The target is methylated-DNA--[protein]-cysteine S-methyltransferase, a DNA repair protein: MKAQLLTMSTPDGPFTIIARDGVVLASGWTAVPGELTGQIHPGLLPGEYETVPRLGAVSEAVAEFYAGNPAPAMQVPVLQKSGPFRGHAWDMLRTVAPGHPVTYTEYAELSGNVKAVRAAASACAFNAAALFVPCHRVIRSDGSLGGFRWGLAIKESLLARERQQALLPSAPG

The starting binder was this nanobody: QVQLVETGGGLVQPGGSLRLSCTASGFDFSDYSMTWYRQAPGKQRELVAVISHNGRLKNYTDSVRGRFTISRDNTKNMVYLQMNSLKPEDTAVYYCNVGPDSSWGQGTQVTVSS

This is the structural model for those sequences.
């Protein structure tokens, strides 16, 4: 199965996307595709890759996010494979609104129950589709960032952008 | 065993409203978060809304935020979805669910067309 690979420049550095038929399999702030392929479940791992100059709605959603419009990224199809809890927890992340991050405890409560904090944190750590599955929107209860595979500077940058946009009145519908 | 029964679907014009209900049994309802999912023909099932076990935390997918309201009644083992300002793209079968358990009910059809 052949996948498309794109690295694009962003204010947070190079961002690489691996997608198949418009469905994101992995993404992150790196210029090194090997850092993404290791996150893809073996059952989804592409056999071949084609470097492309754009990915249609997928790459446009990234550009829109950095232009101040985070909504299109949540409409991009994503495919990740794991156990039923982690899959459910990833779905839950896509309901966390930009500018309104949740704590790890709140995320665990939403994903099932409060006792699942370690499993919820693990879902964030094993998220292969950064930005499209917004694990950066989960923070510690004291307001500190916690962890982020792509570095805390990038996590802080993403949260700050989303906070800024949540303070502005929405003009486009 | 877990049983989930969805009701309240129907045919409605754009801009209209519907209230979906889900009756849950076979587990300690007040211990778990509850979700609504929907599936349109030819599309993947998508999470629509979630409510925590005590009702204090609620989240929604972006496409329904501000239009749909999830709620629950732990004394009746019921979860609800109030759907306002309905659009044709809301047309789908709606399912309630109890976290990552793969038990699904029959769902209830919502059709929004003029």
């Amino acid at each position: 199965m052949k996948a498309q690979l794109l690295t694009m420049s962003t204010p947070d550095g190079p961002f690489t996307i691996i997608a198949r038929d418009g469905v994101v399999l992995a993404s992150g702030w790196t210029a090194v595709p090997g850092e993404l392929t290791g996150q893809i479940h073996p059952g989804l791992l592409p056999g071949e890759y084609e470097t492309v100059p754009r990915l249609g709605a997928v790459s446009e959603a990234v550009a829109e996010f950095y232009a101040g419009n985070p909504a299109p990224a949540m409409q991009v199809p994503v495919l990740q494979k794991s156990g039923p809890f982690r899959g459910h927890a990833w779905d839950m992340l896509r309901t966390v609104a930009p500018g309104h991050p949740v704590t790890y405890t709140e995320y665990a409560e939403l994903s099932g129950n409060v006792k699942a904090v370690r499993a919820a944190a693990s879902a964030c750590a094993f998220n292969a589709a950064a930005l499209f599955v917004p694990c950066h929107r989960v923070i510690r209860s004291d307001g500190s960032l916690g962890g982020f595979r792509w570095g805390l500077a990038i996590k802080e940058s993403l949260l700050a952008r989303e906070r800024q946009q949540a303070l502005l009145p929405s003009a486009p519908g | 065993q877990v049983q989930l029964v969805e009701t309240g679907g129907g045919l409605v014009q754009p801009g209209g409203s519907l209230r979906l209900s889900c009756t849950a049994s076979g587990f300690d309802f007040s211990d778990y978060s509850m979700t609504w999912y929907r599936q349109a023909p030819g599309k993947q099932r998508e999470l629509v809304a979630v409510i925590s076990h005590n009702g204090r935390l609620k989240n929604y997918t972006d496409s329904v935020r501000g239009r749909f309201t999830i709620s629950r009644d732990n004394t009746k083992n019921m979860v609800y979805l109030q759907m306002n300002s309905l659009k044709p793209e809301d047309t789908a079968v709606y399912y309630c669910n109890v976290g990552p358990d793969s038990s699904w009910g029959q769902g209830t059809q919502v059709t929004v067309s003029s």

The site was mostly helical, running from target P84, F85 and H88 through D91, M92 and T95 to E106, E109 and L110, with A97 and G112 in adjoining loops. The nanobody met it with all three CDRs and with framework residues Y37, L47 and R65. Numbering is sequential along each chain, with no antibody scheme. Nothing here was measured: every structure and outcome is a prediction.

## Variant 1: L57Q and P100V

Together, L57Q and P100V came out far behind the starting design in the prediction. In CDR2, L57 had rested against target E106, E109 and L110, while P100 in CDR3 lay against target P84, F85 and H88. The variant could not be placed with confidence. A polar amide at 57 or the loss of proline's rigid ring could each be responsible.

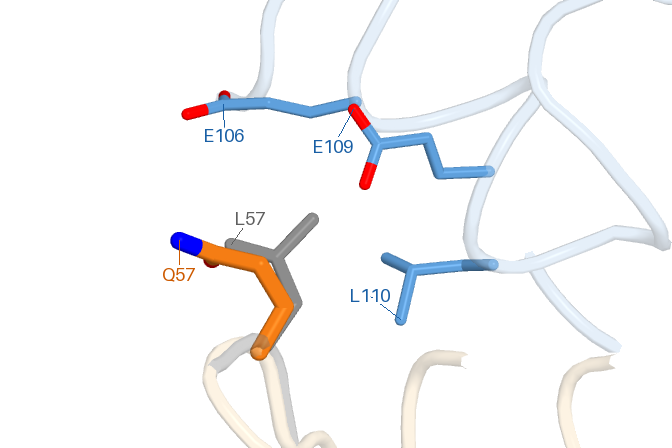
L57Q laid onto the earlier design's pose, with the old side chain gray, the new one orange and target E106, E109 and L110 blue. Only one of the repeated predictions is pictured each time, with dashes for its possible hydrogen bonds; the discussion ignores those that don't recur across predictions.

## Variant 2: L57N

L57N alone also finished far behind in the prediction, and no reliable pose emerged. Asparagine is close to leucine in shape but polar, which suggests that target L110 and the carbon stems of the neighboring glutamates favored a hydrophobic partner.

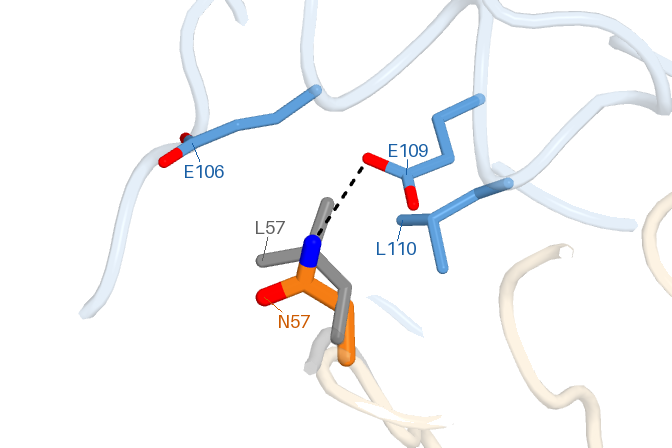
L57N beside target E106, E109 and L110.

## Variant 3: V50P and L57I

The prediction put V50P with L57I behind the starting design. I57 kept leucine's partners, and P50 in CDR2 retained valine's contacts with target M92 and L110 while adding T95. Binder N59 also gained target L110, and binder D101 gained target P84. These contacts do not explain the setback, though proline or the differently branched isoleucine may have fitted less comfortably.

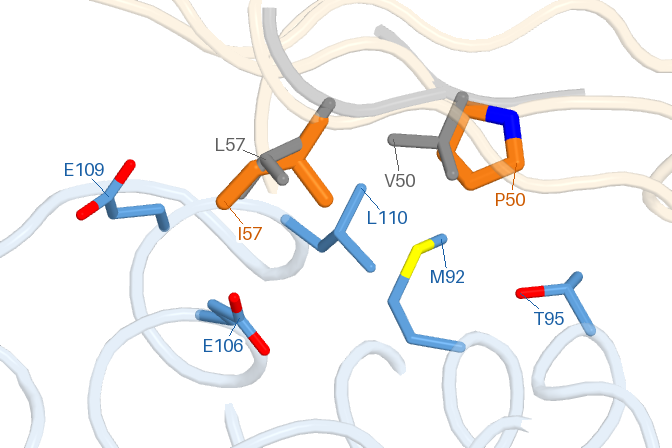
V50P and L57I with target M92, T95, E106, E109 and L110.

## Variant 4: R56K and P100R

Combining R56K with P100R left the design far behind in the prediction, with its placement uncertain. R56 in CDR2 had no consistent target contact, and lysine preserved its charge. The likelier cause was the long, charged arginine replacing a compact ring against target P84, F85 and H88, although neither substitution was tested alone.

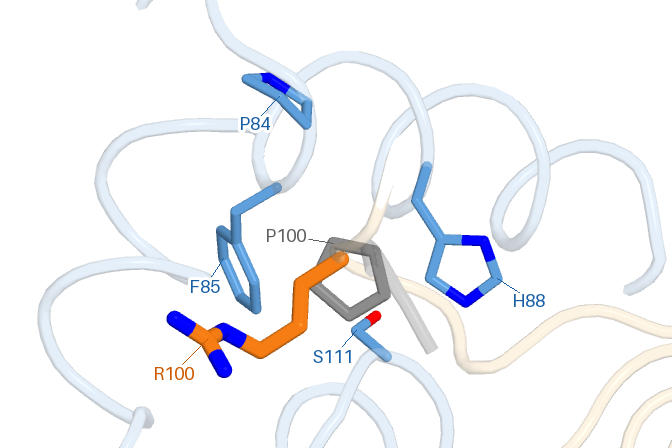
P100R near target P84, F85, H88 and S111.

## Variant 5: V50L

V50L came out far behind in the prediction. Valine had packed against target M92 and L110, whereas the leucine variant yielded no trustworthy complex. Both residues are hydrophobic, so the problem was probably leucine's extra length and different branching in a snug space.

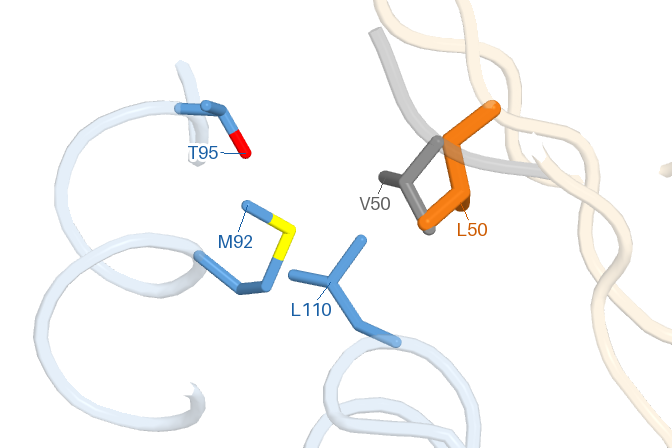
V50L next to target M92, T95 and L110.

## Variant 6: S33A and S52N

S33A with S52N came out ahead in the prediction and became the running best. In CDR1, S33 had hydrogen-bonded to the backbone of target L110 and G112; alanine gave up the hydroxyl and packed against both residues. In CDR2, S52 had only grazed target E109 and L110, but N52 packed against E109 and hydrogen-bonded to it. Binder H53 picked up E109 too.

Asparagine reaches farther than serine, and its amide is a good donor for a carboxylate. That is a plausible source of the gain, but the two substitutions were never separated.

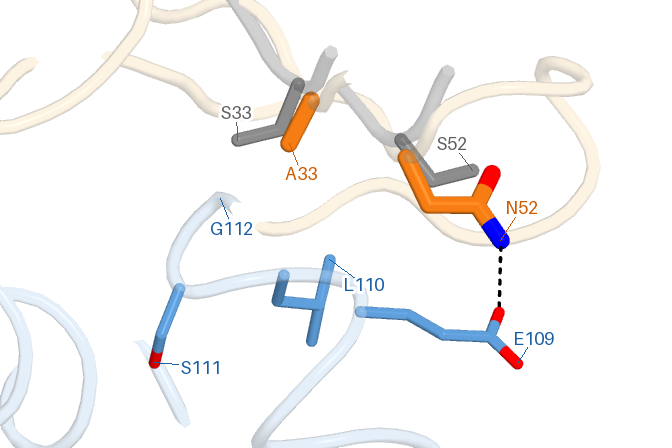
S33A and S52N with target E109, L110, S111 and G112.

## Variant 7: L57V and P100N

With L57V and P100N, the design fell far behind the running best in the prediction and had no dependable pose. Valine may have been too short to cover target E106 and L110 as L57 now did. Asparagine, meanwhile, brought a polar group to where proline had met the rings of target P84, F85 and H88. Either could have mattered.

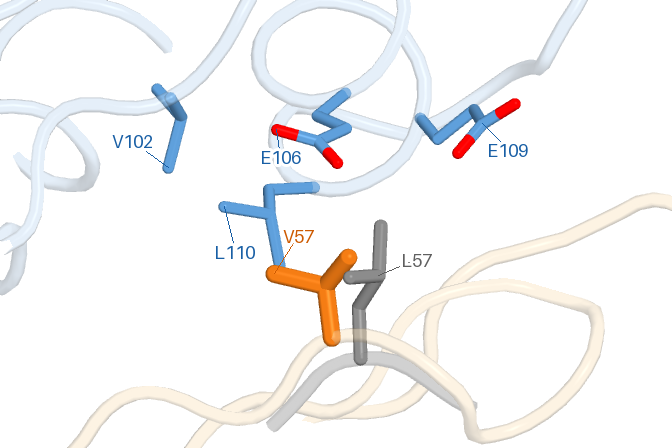
L57V beside target V102, E106, E109 and L110.

## Variant 8: N52K and N59K

The pair N52K and N59K ended far behind in the prediction. Binder N52 had bonded to target E109, and N59 in CDR2 had rested on target T95; with the lysines, the binding geometry was unresolved. Lysine can pair with glutamate in principle, but these long chains may not have fitted where compact amides had.

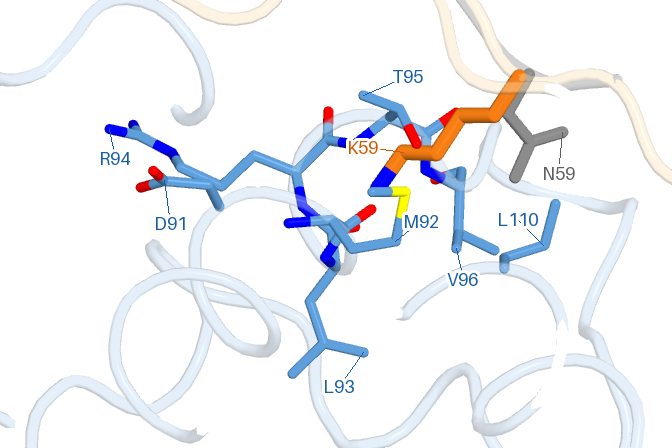
N59K laid onto the earlier design's pose, near target residues including M92, T95 and L110.

## Variant 9: A33N and D101Y

A33N plus D101Y came out far behind in the prediction, without a convincing pose. A33 had sat close against target L110 and G112, so asparagine may have crowded that backbone. D101 in CDR3 had only brushed target P84, and a bulky tyrosine there could also have disturbed the fit.

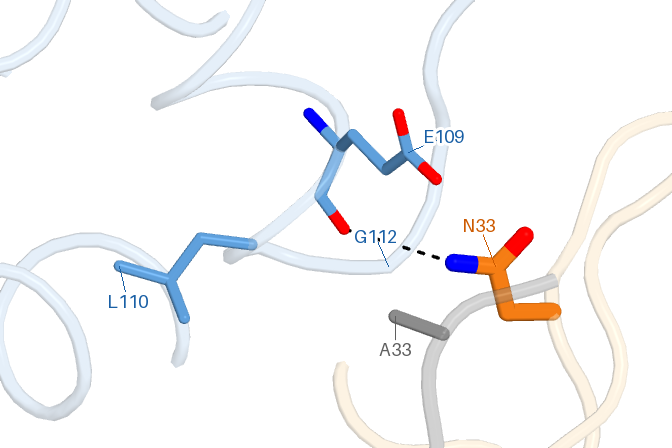
A33N against target E109, L110 and G112.

## Variant 10: N52H

On its own, N52H dropped far behind in the prediction. Asparagine had packed and hydrogen-bonded against target E109, while the histidine variant could not be positioned reliably. Histidine can also donate a hydrogen bond, so its larger, rigid ring presumably had the wrong geometry for this spot.

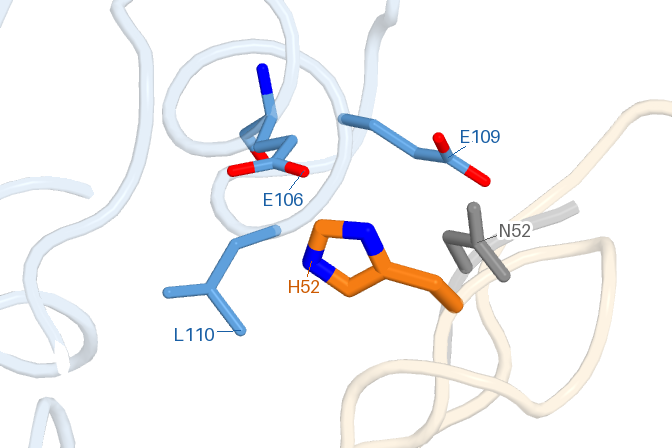
N52H near target E106, E109 and L110.

## Variant 11: H53D and L57V

The prediction placed H53D with L57V far behind, leaving the pose in doubt. Binder H53 had lain against target E109 and V114, and aspartate would bring a negative charge next to that glutamate. Repulsion is plausible, but valine may also have shortened the reach from position 57 to target E106 and L110.

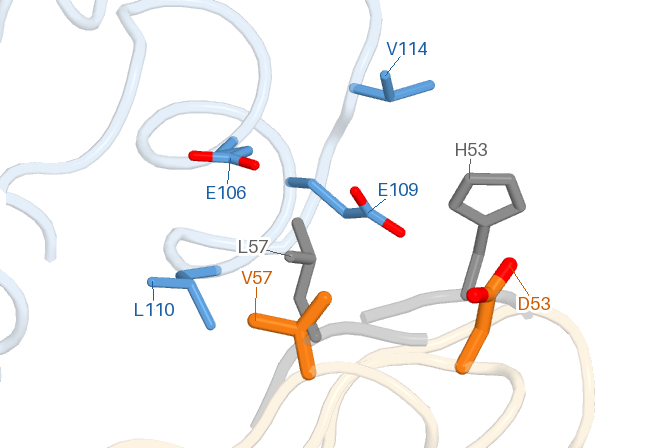
H53D and L57V with target E106, E109, L110 and V114.

## Variant 12: Y32N

Y32N came out ahead in the prediction and joined S33A and S52N in the running best. This CDR1 position lay at the interface edge, where tyrosine had skimmed target G112 and asparagine lightly touched G112 and N113. Such faint contacts do not account for the gain; perhaps the smaller residue let the loop settle more easily.

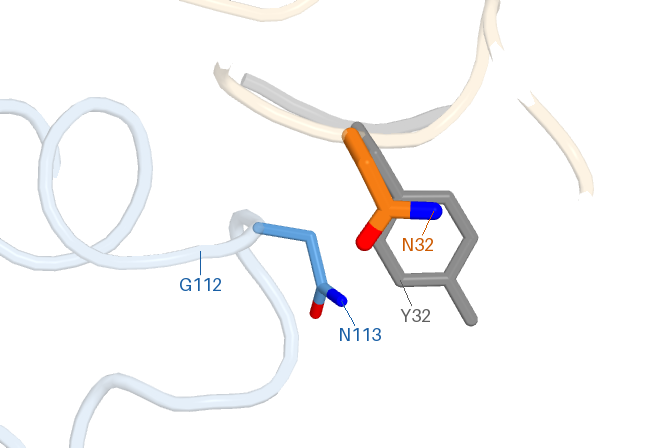
Y32N beside target G112 and N113.

## Variant 13: L57N

Tried on the new running best, L57N again came out far behind in the prediction. Leucine had still packed against target E106 and L110, and the asparagine variant lacked a credible pose. The substitutions carried forward apparently did not compensate for losing this hydrophobic contact.

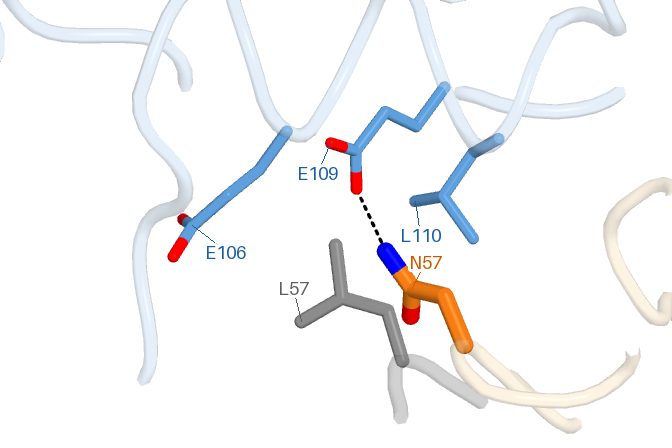
L57N facing target E106, E109 and L110.

## Variant 14: T35Y and L57N

Pairing T35Y with L57N gave a design far behind in the prediction, with no well-defined placement. Binder T35 had made only glancing contact with target H88, and L57 had covered target E106 and L110. Since L57N alone was already this costly, the result says little about tyrosine beyond its failure to rescue the design.

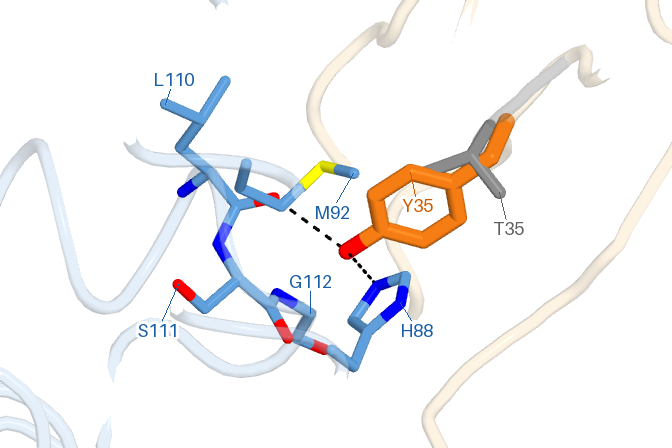
T35Y among target H88, M92, L110, S111 and G112.

## Variant 15: L57Y

L57Y landed far behind in the prediction, and the complex could not be modelled confidently. Tyrosine offers plenty of nonpolar surface, but its long, flat side chain probably could not reproduce leucine's fit against target E106 and L110.

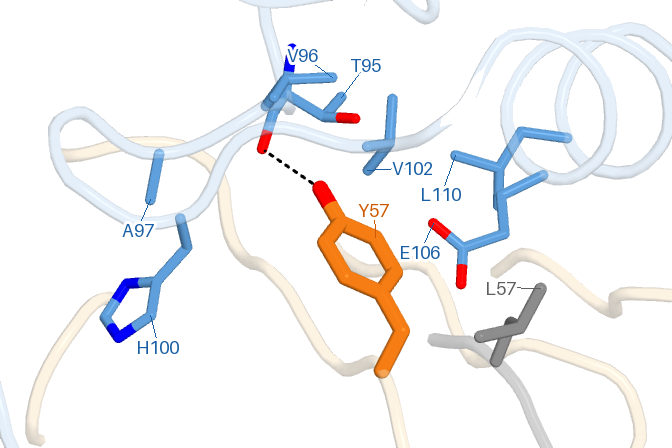
L57Y near target residues including T95, V102, E106 and L110.

## The final design

The best design overall was variant 12, carrying Y32N, S33A and S52N: QVQLVETGGGLVQPGGSLRLSCTASGFDFSDNAMTWYRQAPGKQRELVAVINHNGRLKNYTDSVRGRFTISRDNTKNMVYLQMNSLKPEDTAVYYCNVGPDSSWGQGTQVTVSS

It came out far ahead of the starting design in the prediction, though its modelled interface was only moderately confident.

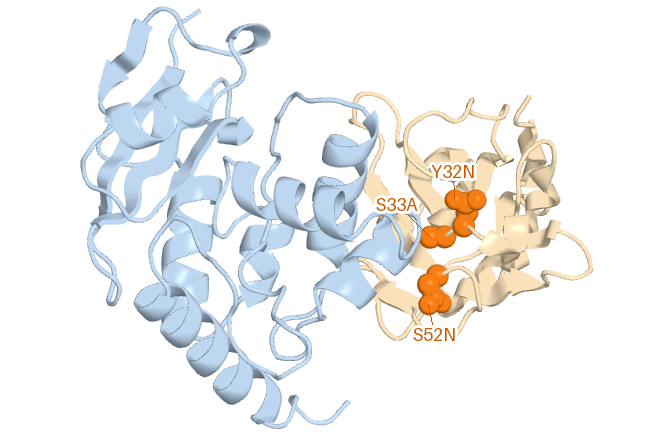
The whole final complex, with the target pale blue, the binder pale orange and side chains differing from the start as orange spheres.

## What this target wants from a binder

The predictions favored closely fitted nonpolar side chains around target L110: binder V50 against M92 and L110, L57 against E106 and L110, and a small A33 against L110 and G112, with a backbone hydrogen bond to G112. At target E109 they favored the compact donor N52, with H53 packed alongside, although N52 and A33 earned their place only as a pair. At the edge, binder position 32 did better as asparagine than as tyrosine.

The rest of the modelled interface came from binder Y37 hydrogen-bonding to target H88, N59 resting on T95, and R65 bonding to the T95 backbone and touching A97. In CDR3, P100 packed against target P84 and H88, and D101 against P84.

The clearest things to avoid, each tested alone, were asparagine or tyrosine at binder position 57, leucine at 50 and histidine at 52. Replacing P100, enlarging A33, putting lysines at 52 and 59, or placing an acid at 53 also looked unfavorable in the predictions, but each was tried only alongside another substitution.